# Tuning a minibinder against a bacterial serine/threonine protein kinase

Target kinase, possibly a single domain: MIGQTISHYKILGQLGEGGMGVVYKAEDTLLKRIVALKFLPPALTSDAEAKQRFVHEAQAASALDHSNICAIHEIGHTDDGQTFIVMACYEGETLKSRIEDRRLRIEDGIEIAIQIAEGLARAHEAGIVHRDIKPANIFITTHNEVKILDFGLAKLTGQTILTKTGSTCSPGEGRLRATPSKHWSTRS

Starting binder: DELEREIRADAAEIVKLLAELGERFADEYGGGDDEEEVVNRVFEYLAERDPDFYELLRRARAQ

Co-folded model of the target and the binder:
């Protein structure tokens, strides 16, 4: 893949590989910016469940517009029908890597923790439950900004309009909840 | 009510992550009594800015 051009993205290098995807660093040749492209591993490209979770990650994360949640730019397709996710490319490391067997300043931990809480509060306000919160899913940029990753297991709470706080639902579309942020706080 | 269980389970995982951060950062500049400082500072922050999320996490922590 390195050195290939997929759609208008030129692949520059591999950033990582895991059970739910291979991530490449790429240049968006139209917007002249660096992005990350995420693909399903080759072994899973024919797995319908894996593909559904892959697309779901982009859908869940794109419903959220917050500085502490990894930004999704678009979903693309290769000429041979592979789906890929275009997302912001951040410099840094996972929280898992950051905390491996080293002691860090407590103030940095507090700043990281507050940002994690702000991002997840936003997700819950929008009716999105992450369901896989762990250090490996928390990215910390070189400027100490938290980016929450991997919404592939996320659950939407059944509300039909959860995007962009203040959006309203269309009438008659199998209505569950119409009012956006306030209804997320309904608790027994 | 399945939705409420999912939200509470997610909240419990958030509290566990915050506690883990407190343990990993606790000894850099202080003693062992700093283990809850990260969690407590997040709760202080949320109490004013997001009372609903604060209450969610508070309940999850108490369990």
């Amino acid at each position: 893949m390195i050195g290939q051009t997929i759609s208008h993205y030129k692949i520059l290098g591999q950033l990582g590989e895991g059970g739910m995807g291979v991530v490449y660093k790429a240049e968006d040749t139209l917007l002249k910016r660096i992005v990350a492209l995420k693909f399903l591993p080759p072994a899973l490209t024919s797995d319908a469940e894996a593909k559904q979770r892959f697309v779901h990650e982009a859908q869940a994360a794109s419903a959220l517009d917050h500085s502490n949640i990894c930004a999704i730019h678009e979903i693309g397709h290769t000429d041979d029908g592979q789906t890929f996710i275009v997302m912001a490319c951040y410099e840094g490391e996972t929280l898992k890597s950051r905390i491996e067997d080293r002691r860090l300043r407590i103030e940095d931990g507090i700043e990281i923790a507050i940002q994690i809480a702000e991002g997840l509060a936003r997700a819950h306000e929008a009716g999105i439950v992450h369901r896989d919160i762990k250090p490996a899913n928390i990215f910390i940029t070189t400027h100490n900004e938290v980016k929450i990753l991997d919404f592939g297991l996320a659950k939407l709470t059944g509300q039909t309009i959860l995007t962009k706080t203040g959006s309203t639902c269309s009438p008659g579309e199998g209505r569950l909840r119409a009012t956006p942020s306030k209804h997320w706080s309904t608790r027994s | 009510d399945e939705l409420e269980r999912e939200i509470r389970a997610d909240a419990a995982e958030i509290v566990k992550l915050l506690a883990e951060l407190g343990e990993r950062f606790a000894d850099e500049y202080g003693g062992g009594d700093d283990e809850e400082e990260v969690v407590n500072r997040v709760f202080e922050y949320l109490a004013e800015r997001d009372p609903d999320f604060y209450e969610l996490l508070r309940r999850a922590r108490a369990q």

The site is a largely nonpolar helical surface running from the target's Ile106 to His124, flanked by loops carrying Leu104, Arg131, Ile133 and Lys155. The binder meets it with three helices. Below, residues numbered up to 63 are the binder's, and higher numbers are the target's.

Nothing here is measured: all structures and binding outcomes are computational predictions. Each trial mutates the best design so far, called the template, and is compared with it.

## Trial 1: L17K

Leu17, in helix 1, rests against Ile116, Ile133 and Pro135. What happens with lysine there?

Prediction: The variant is far inferior by the score and has no reliable pose. Burying a charge among nonpolar side chains is probably too costly.

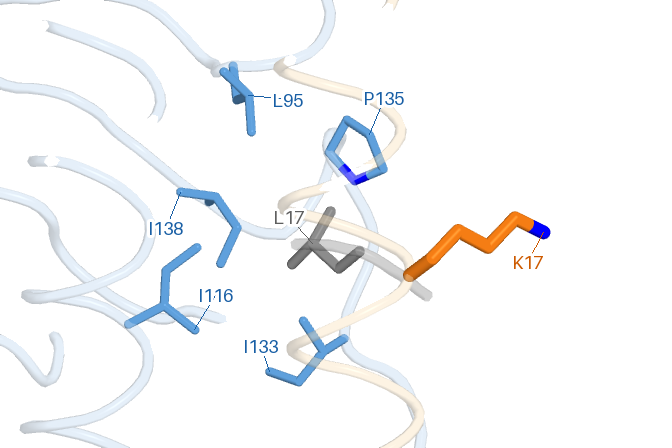
L17K near Ile116, Ile133 and Pro135, with the old side chain gray, the new one orange and target residues blue. Each close-up shows one of several predicted models, with close polar atoms joined by dashes; a bond that most other predictions lack is treated as absent in the text.

## Trial 2: F53M and R59M

In helix 3, Phe53 covers Ala117, Leu120, Ala121 and His124, while Arg59 makes no lasting contact. How do two methionines fare?

Prediction: By the score, the pair is inferior. Met53 reaches only the two alanines, and Met59 stays free. Losing the ring's breadth may be responsible, though neither mutation is tested alone.

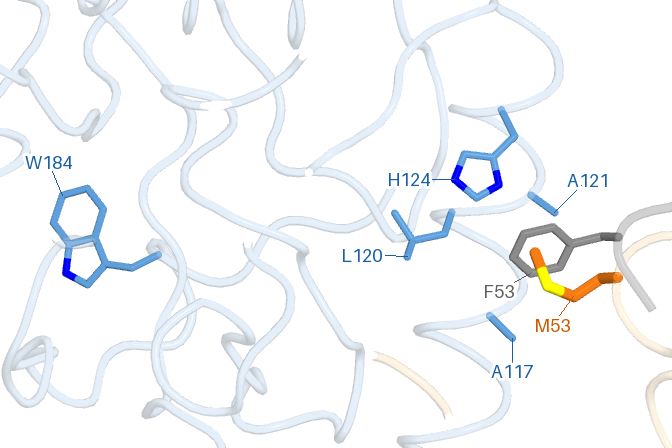
F53M beside Ala117, Leu120, Ala121 and His124.

## Trial 3: E20L

Glu20, in helix 1, only grazes Ile99 and Pro135. Does leucine make a difference?

Prediction: The score is essentially unchanged, and the template stays. Leu20 also just grazes them, apparently too peripheral for its nonpolar surface to matter.

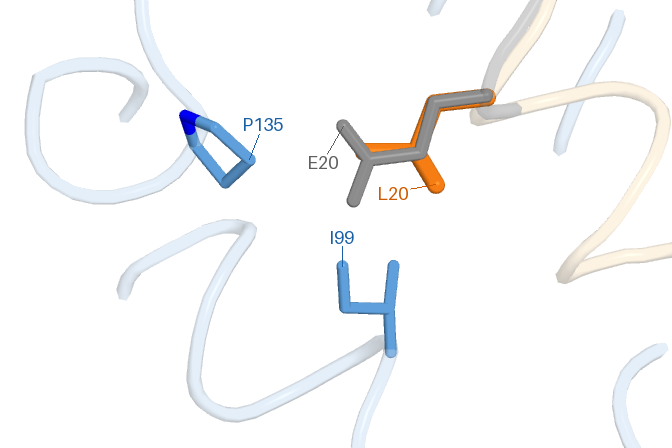
E20L near Ile99 and Pro135.

## Trial 4: E2L

Glu2, at the start of helix 1, forms a salt bridge with Lys155. What does leucine do here?

Prediction: This design scores as far inferior. Leu2 finds no stable partner, Leu3 leaves Thr157, and Glu6 no longer lies against Lys155. The charge pair probably helps position this end of the helix.

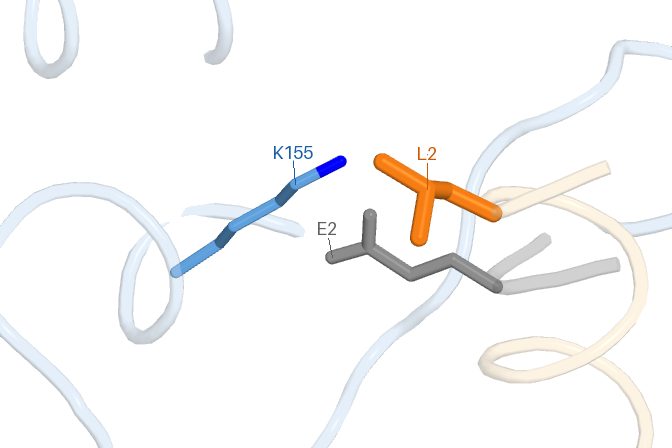
E2L with Lys155.

## Trial 5: D10N and F25W

Both sit in helix 1. Asp10 touches Val129 and hydrogen-bonds to His124 and the backbone of His130 and Arg131. Phe25 contacts Ile99, Leu104, Ile106 and Gly109. How do an amide and a larger ring compare?

Prediction: The combination is inferior by the score. Asn10 keeps the His124 bond but loses the backbone bonds, while Trp25 trades Ile99 for Arg105 and Ile112. Either the missing bonds or the added bulk could be responsible.

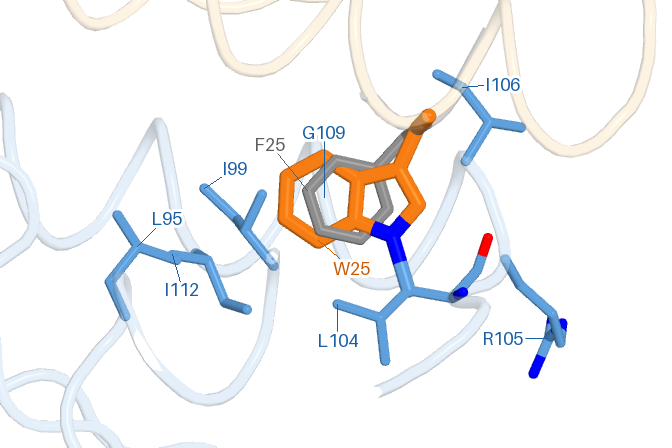
F25W among Ile99, Leu104, Arg105, Ile106, Gly109 and Ile112.

## Trial 6: E28M and E37K

Glu28, in helix 1, brushes Leu104, and Glu37, in helix 2, leans on Ile110. What follows from replacing both acids?

Prediction: The score marks this as far inferior. Met28 settles against Arg102 and Leu104, but Lys37 loses touch with the target. Removing negative charge near an arginine-rich loop may hurt, though the contacts leave the large drop unexplained.

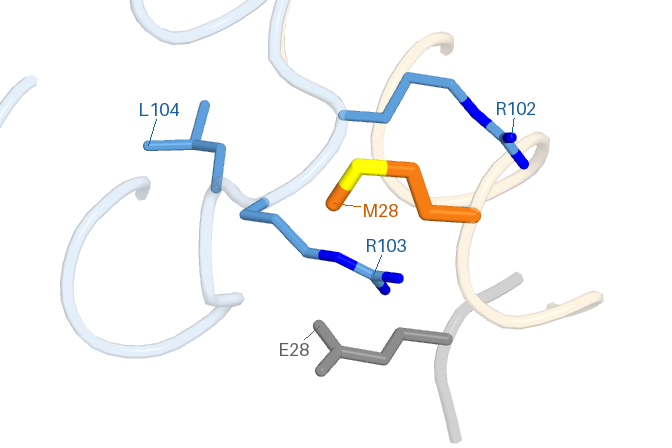
E28M near Arg102, Arg103 and Leu104, with the old binder laid onto the new pose.

## Trial 7: E4S and D10T

Glu4, in helix 1, has no regular partner, while Asp10 bonds to His124 and the loop backbone. What do two small hydroxyl side chains bring?

Prediction: The result is far inferior by the score, with no dependable pose. Threonine probably cannot reproduce the carboxylate's bonds, although Ser4 may contribute.

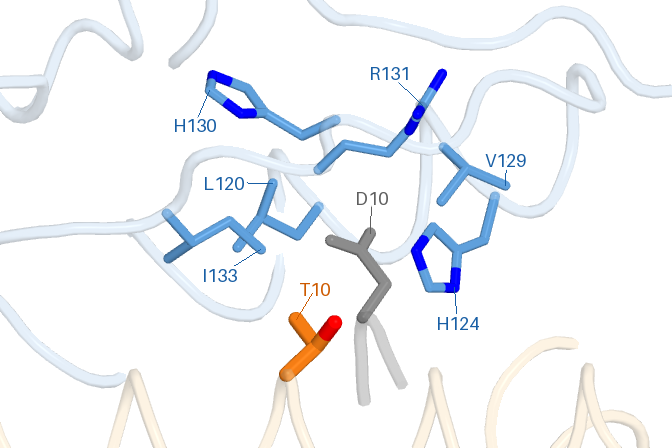
D10T near His124, Val129, His130 and Arg131, laid onto the template's pose.

## Trial 8: D10R and D27E

Arginine replaces the hydrogen-bonding Asp10, and glutamate lengthens Asp27, a helix 1 residue without stable contacts. How does the binder respond?

Prediction: It scores as far inferior, and its placement is uncertain. Arg10 is the likelier cause, since it offers donors where backbone NH groups would need an acceptor.

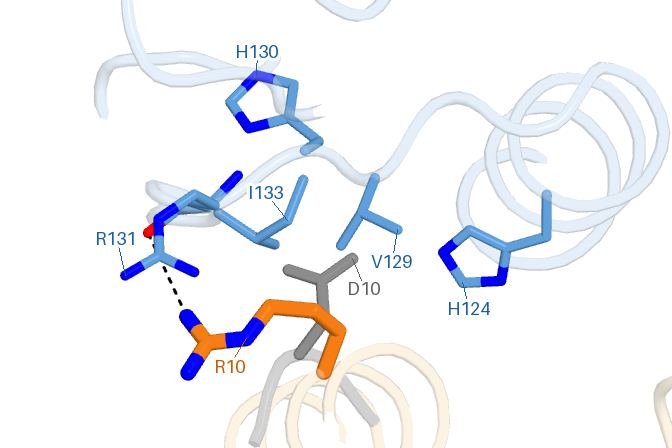
D10R near His124, Val129, His130 and Arg131.

## Trial 9: D10K

Here only Asp10 changes, where it meets His124 and the His130–Arg131 backbone. What is lysine's effect?

Prediction: The single mutant is far inferior by the score and lacks a trustworthy pose. Together with the other replacements, this suggests a need for a short, negatively charged acceptor.

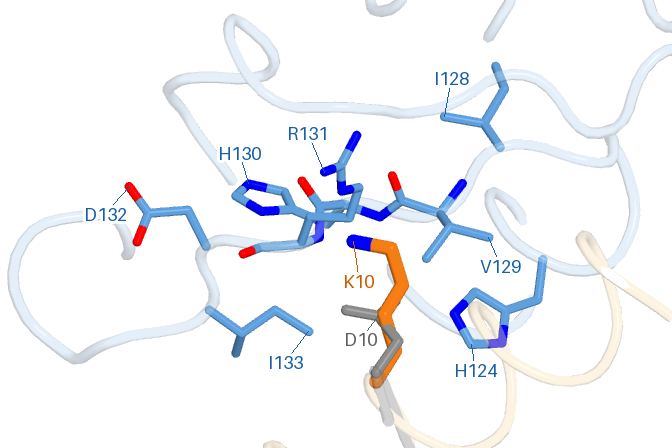
D10K near His124, His130 and Arg131, laid onto the template's pose.

## Trial 10: I7S and F53L

Ile7, in helix 1, lightly touches His124 and Val129, and Phe53 spans Ala117 to His124. What if both shrink?

Prediction: By the score the variant is far inferior, and no convincing pose emerges. Both mutations remove nonpolar bulk near His124, which may loosen the interface or the binder's own core.

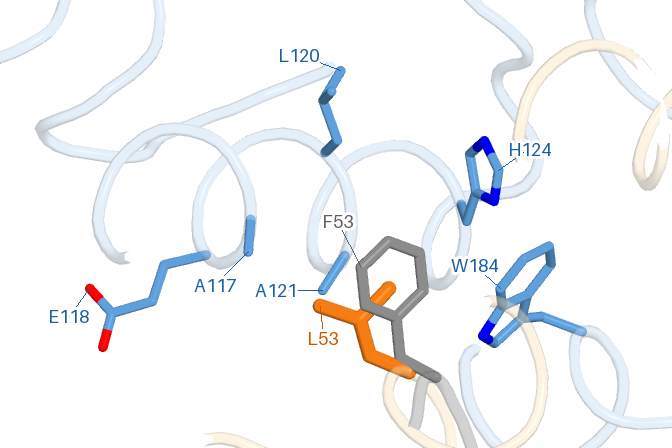
F53L near Ala117, Leu120, Ala121 and His124, laid onto the template's pose.

## Trial 11: L46R and L56A

Leu46, in helix 2, sits on Ala117, and Leu56, in helix 3, skims His124. How do arginine and alanine fare?

Prediction: They prove far inferior by the score, leaving the pose unresolved. A bulky charge probably fits poorly against Ala117, and Ala56 may weaken the fold.

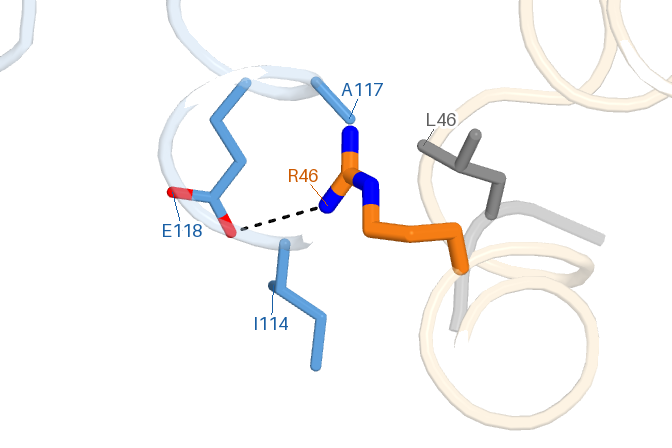
L46R near Ile114, Ala117 and Glu118.

## Trial 12: F25L

The Phe25 ring lies among Ile99, Leu104, Ile106 and Gly109. What changes with leucine?

Prediction: This variant is superior by the score and becomes the template. Leu25 touches only Leu104 and Ile106. Leu21 shifts from Leu95 and Ala113 to Gly109, and Glu6 gains a salt bridge with Lys155. A smaller nonpolar side chain may let helix 1 seat more comfortably.

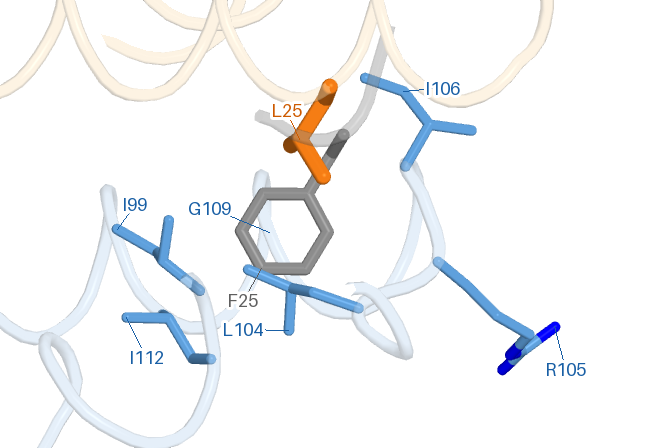
F25L among Ile99, Leu104, Ile106 and Gly109.

## Trial 13: L25D

Leu25 nestles against Leu104 and Ile106. How does aspartate, of similar branching, compare?

Prediction: The score rates it far inferior, and no credible pose forms. These nonpolar neighbours probably cannot compensate a carboxylate for losing its water.

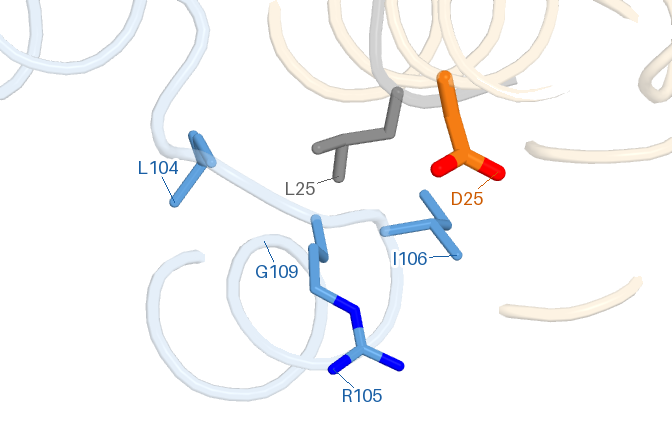
L25D near Leu104, Arg105 and Ile106.

## Trial 14: E13Q and L25I

Glu13, in helix 1, has no consistent contact, while Leu25 meets Leu104 and Ile106. What comes of two conservative mutations?

Prediction: The pair is superior by the score, and both enter the template. Gln13 lies against Ile133 and hydrogen-bonds to its backbone, perhaps because an amide can donate as well as accept. Ile25 adds Arg105, and Leu17 reaches Ile138. Either mutation could account for the gain.

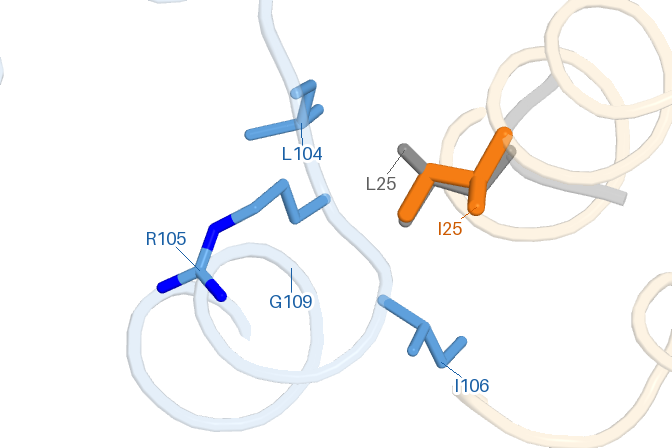
L25I beside Leu104, Arg105 and Ile106.

## Trial 15: D34A and E37R

In helix 2, Asp34 has no lasting partner, and Glu37 now rests on Ile106. What do alanine and arginine do?

Prediction: By the score, this design is inferior. Arg37 keeps Ile106 and Ala34 grazes it, but Ile25 and Tyr29 lose Arg105, and Glu28 loses Arg102. A more positive binder may sit less well beside this basic loop.

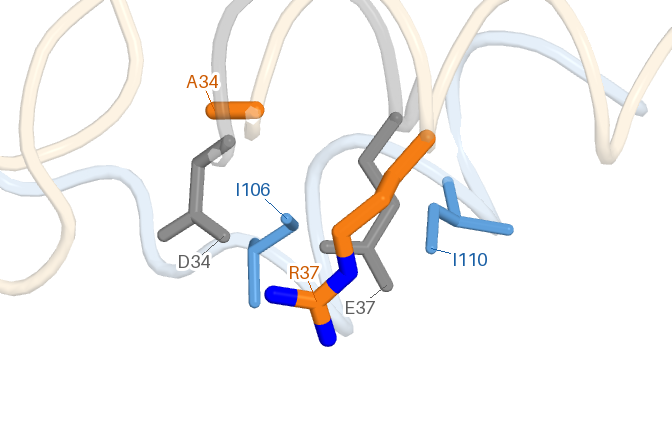
E37R and D34A near Ile106 and Ile110.

## Trial 16: E28D

Glu28 now lies against Arg102. Does shortening it matter?

Prediction: The two designs score about level, so Glu28 stays. Asp28 preserves both charge and contact, suggesting some freedom in length.

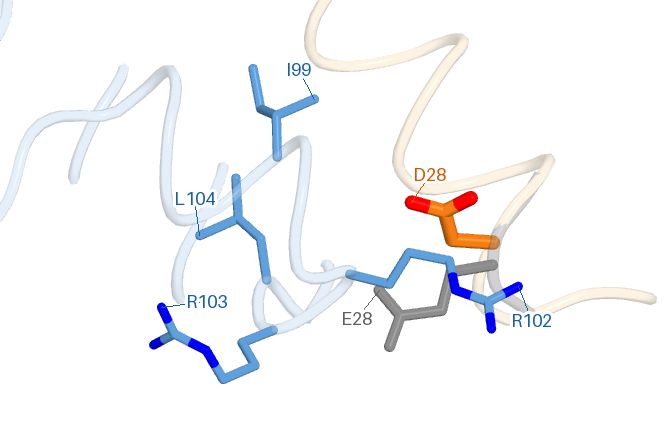
E28D near Arg102, Arg103 and Leu104.

## Trial 17: L3F and R24K

In helix 1, Leu3 touches Thr157 and Arg24 touches Ile99. How do phenylalanine and lysine compare?

Prediction: The score barely moves, and neither mutation is kept. Each retains its partner, probably because it preserves the old residue's general chemistry.

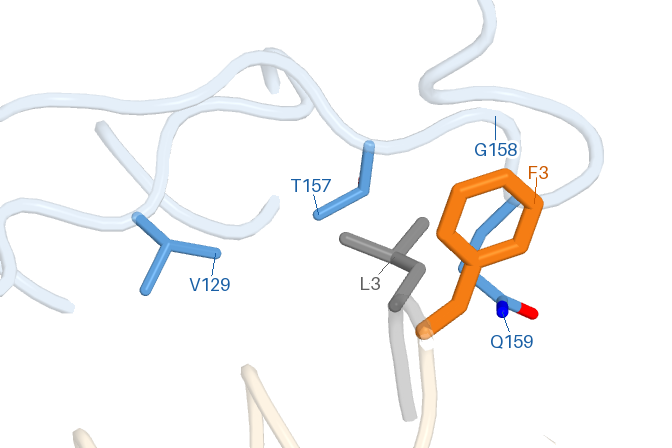
L3F near Val129, Thr157 and Gln159.

## Trial 18: I7V and I25N

Ile7 brushes His124 and Val129, while Ile25 meets Leu104, Arg105 and Ile106. What happens with valine and asparagine?

Prediction: The variant is far inferior by the score. Val7 contacts Ile161, and Asn25 keeps only Leu104 and Ile106. Glu28, Tyr29 and Glu37 also lose their holds on this loop region. Polarity at position 25 is the likelier cause, echoing L25D, but Val7 cannot be excluded.

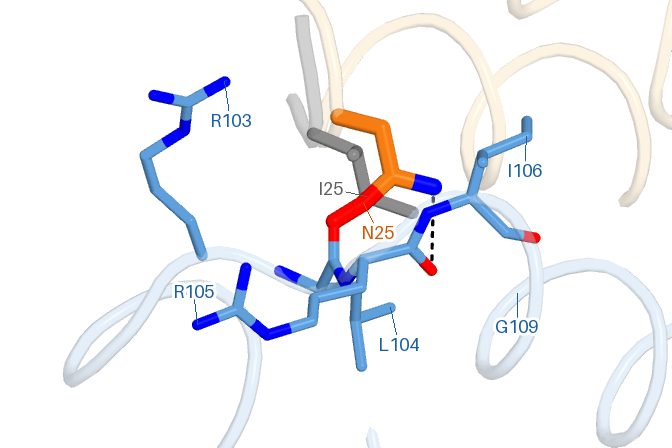
I25N near Leu104, Arg105 and Ile106.

## The resulting design

The best design overall comes from trial 14 and differs from the start by E13Q and F25I. It is superior to the start by the score, and its interface is predicted with confidence.

Final binder: DELEREIRADAAQIVKLLAELGERIADEYGGGDDEEEVVNRVFEYLAERDPDFYELLRRARAQ

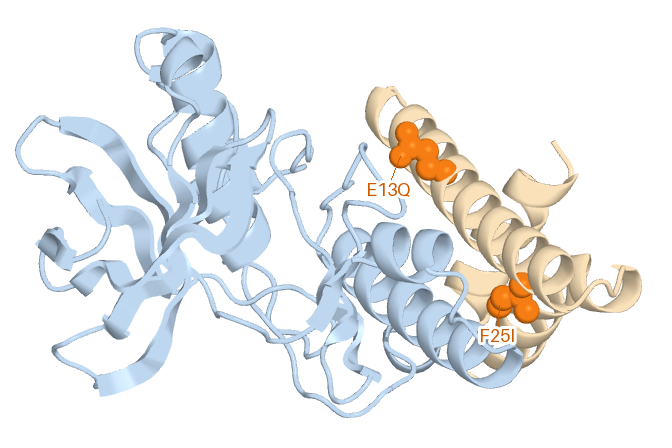
The whole final complex, with the target pale blue, the binder pale orange and the side chains that differ from the start as orange spheres.

## What this target wants

The predictions favor a nonpolar face with precise polar anchors. Asp10 supplies a short carboxylate for His124 and the His130–Arg131 backbone. Leu17 provides nonpolar bulk against Ile116, Ile133 and Pro135, and position 25 suits leucine or isoleucine against Leu104 and Ile106. Glu2 is favored over leucine, although its salt bridge with Lys155 is not seen in the final model.

Paired mutations give less certain support for an amide at 13 beside Ile133, leucine at 46 over Ala117, and an aromatic ring at 53 reaching Leu120 and His124. Ile14, Leu18, Leu21, Val42 and Tyr45 also line the interface but are untested. Positions 3, 20, 24 and 28 tolerate some change.

The predictions argue against charge at 17, charge or probably any polar group at 25, and replacing Asp10. More tentatively, they disfavor shrinking Phe53 or trading acids for positive residues near the target's Arg102–Arg105 loop.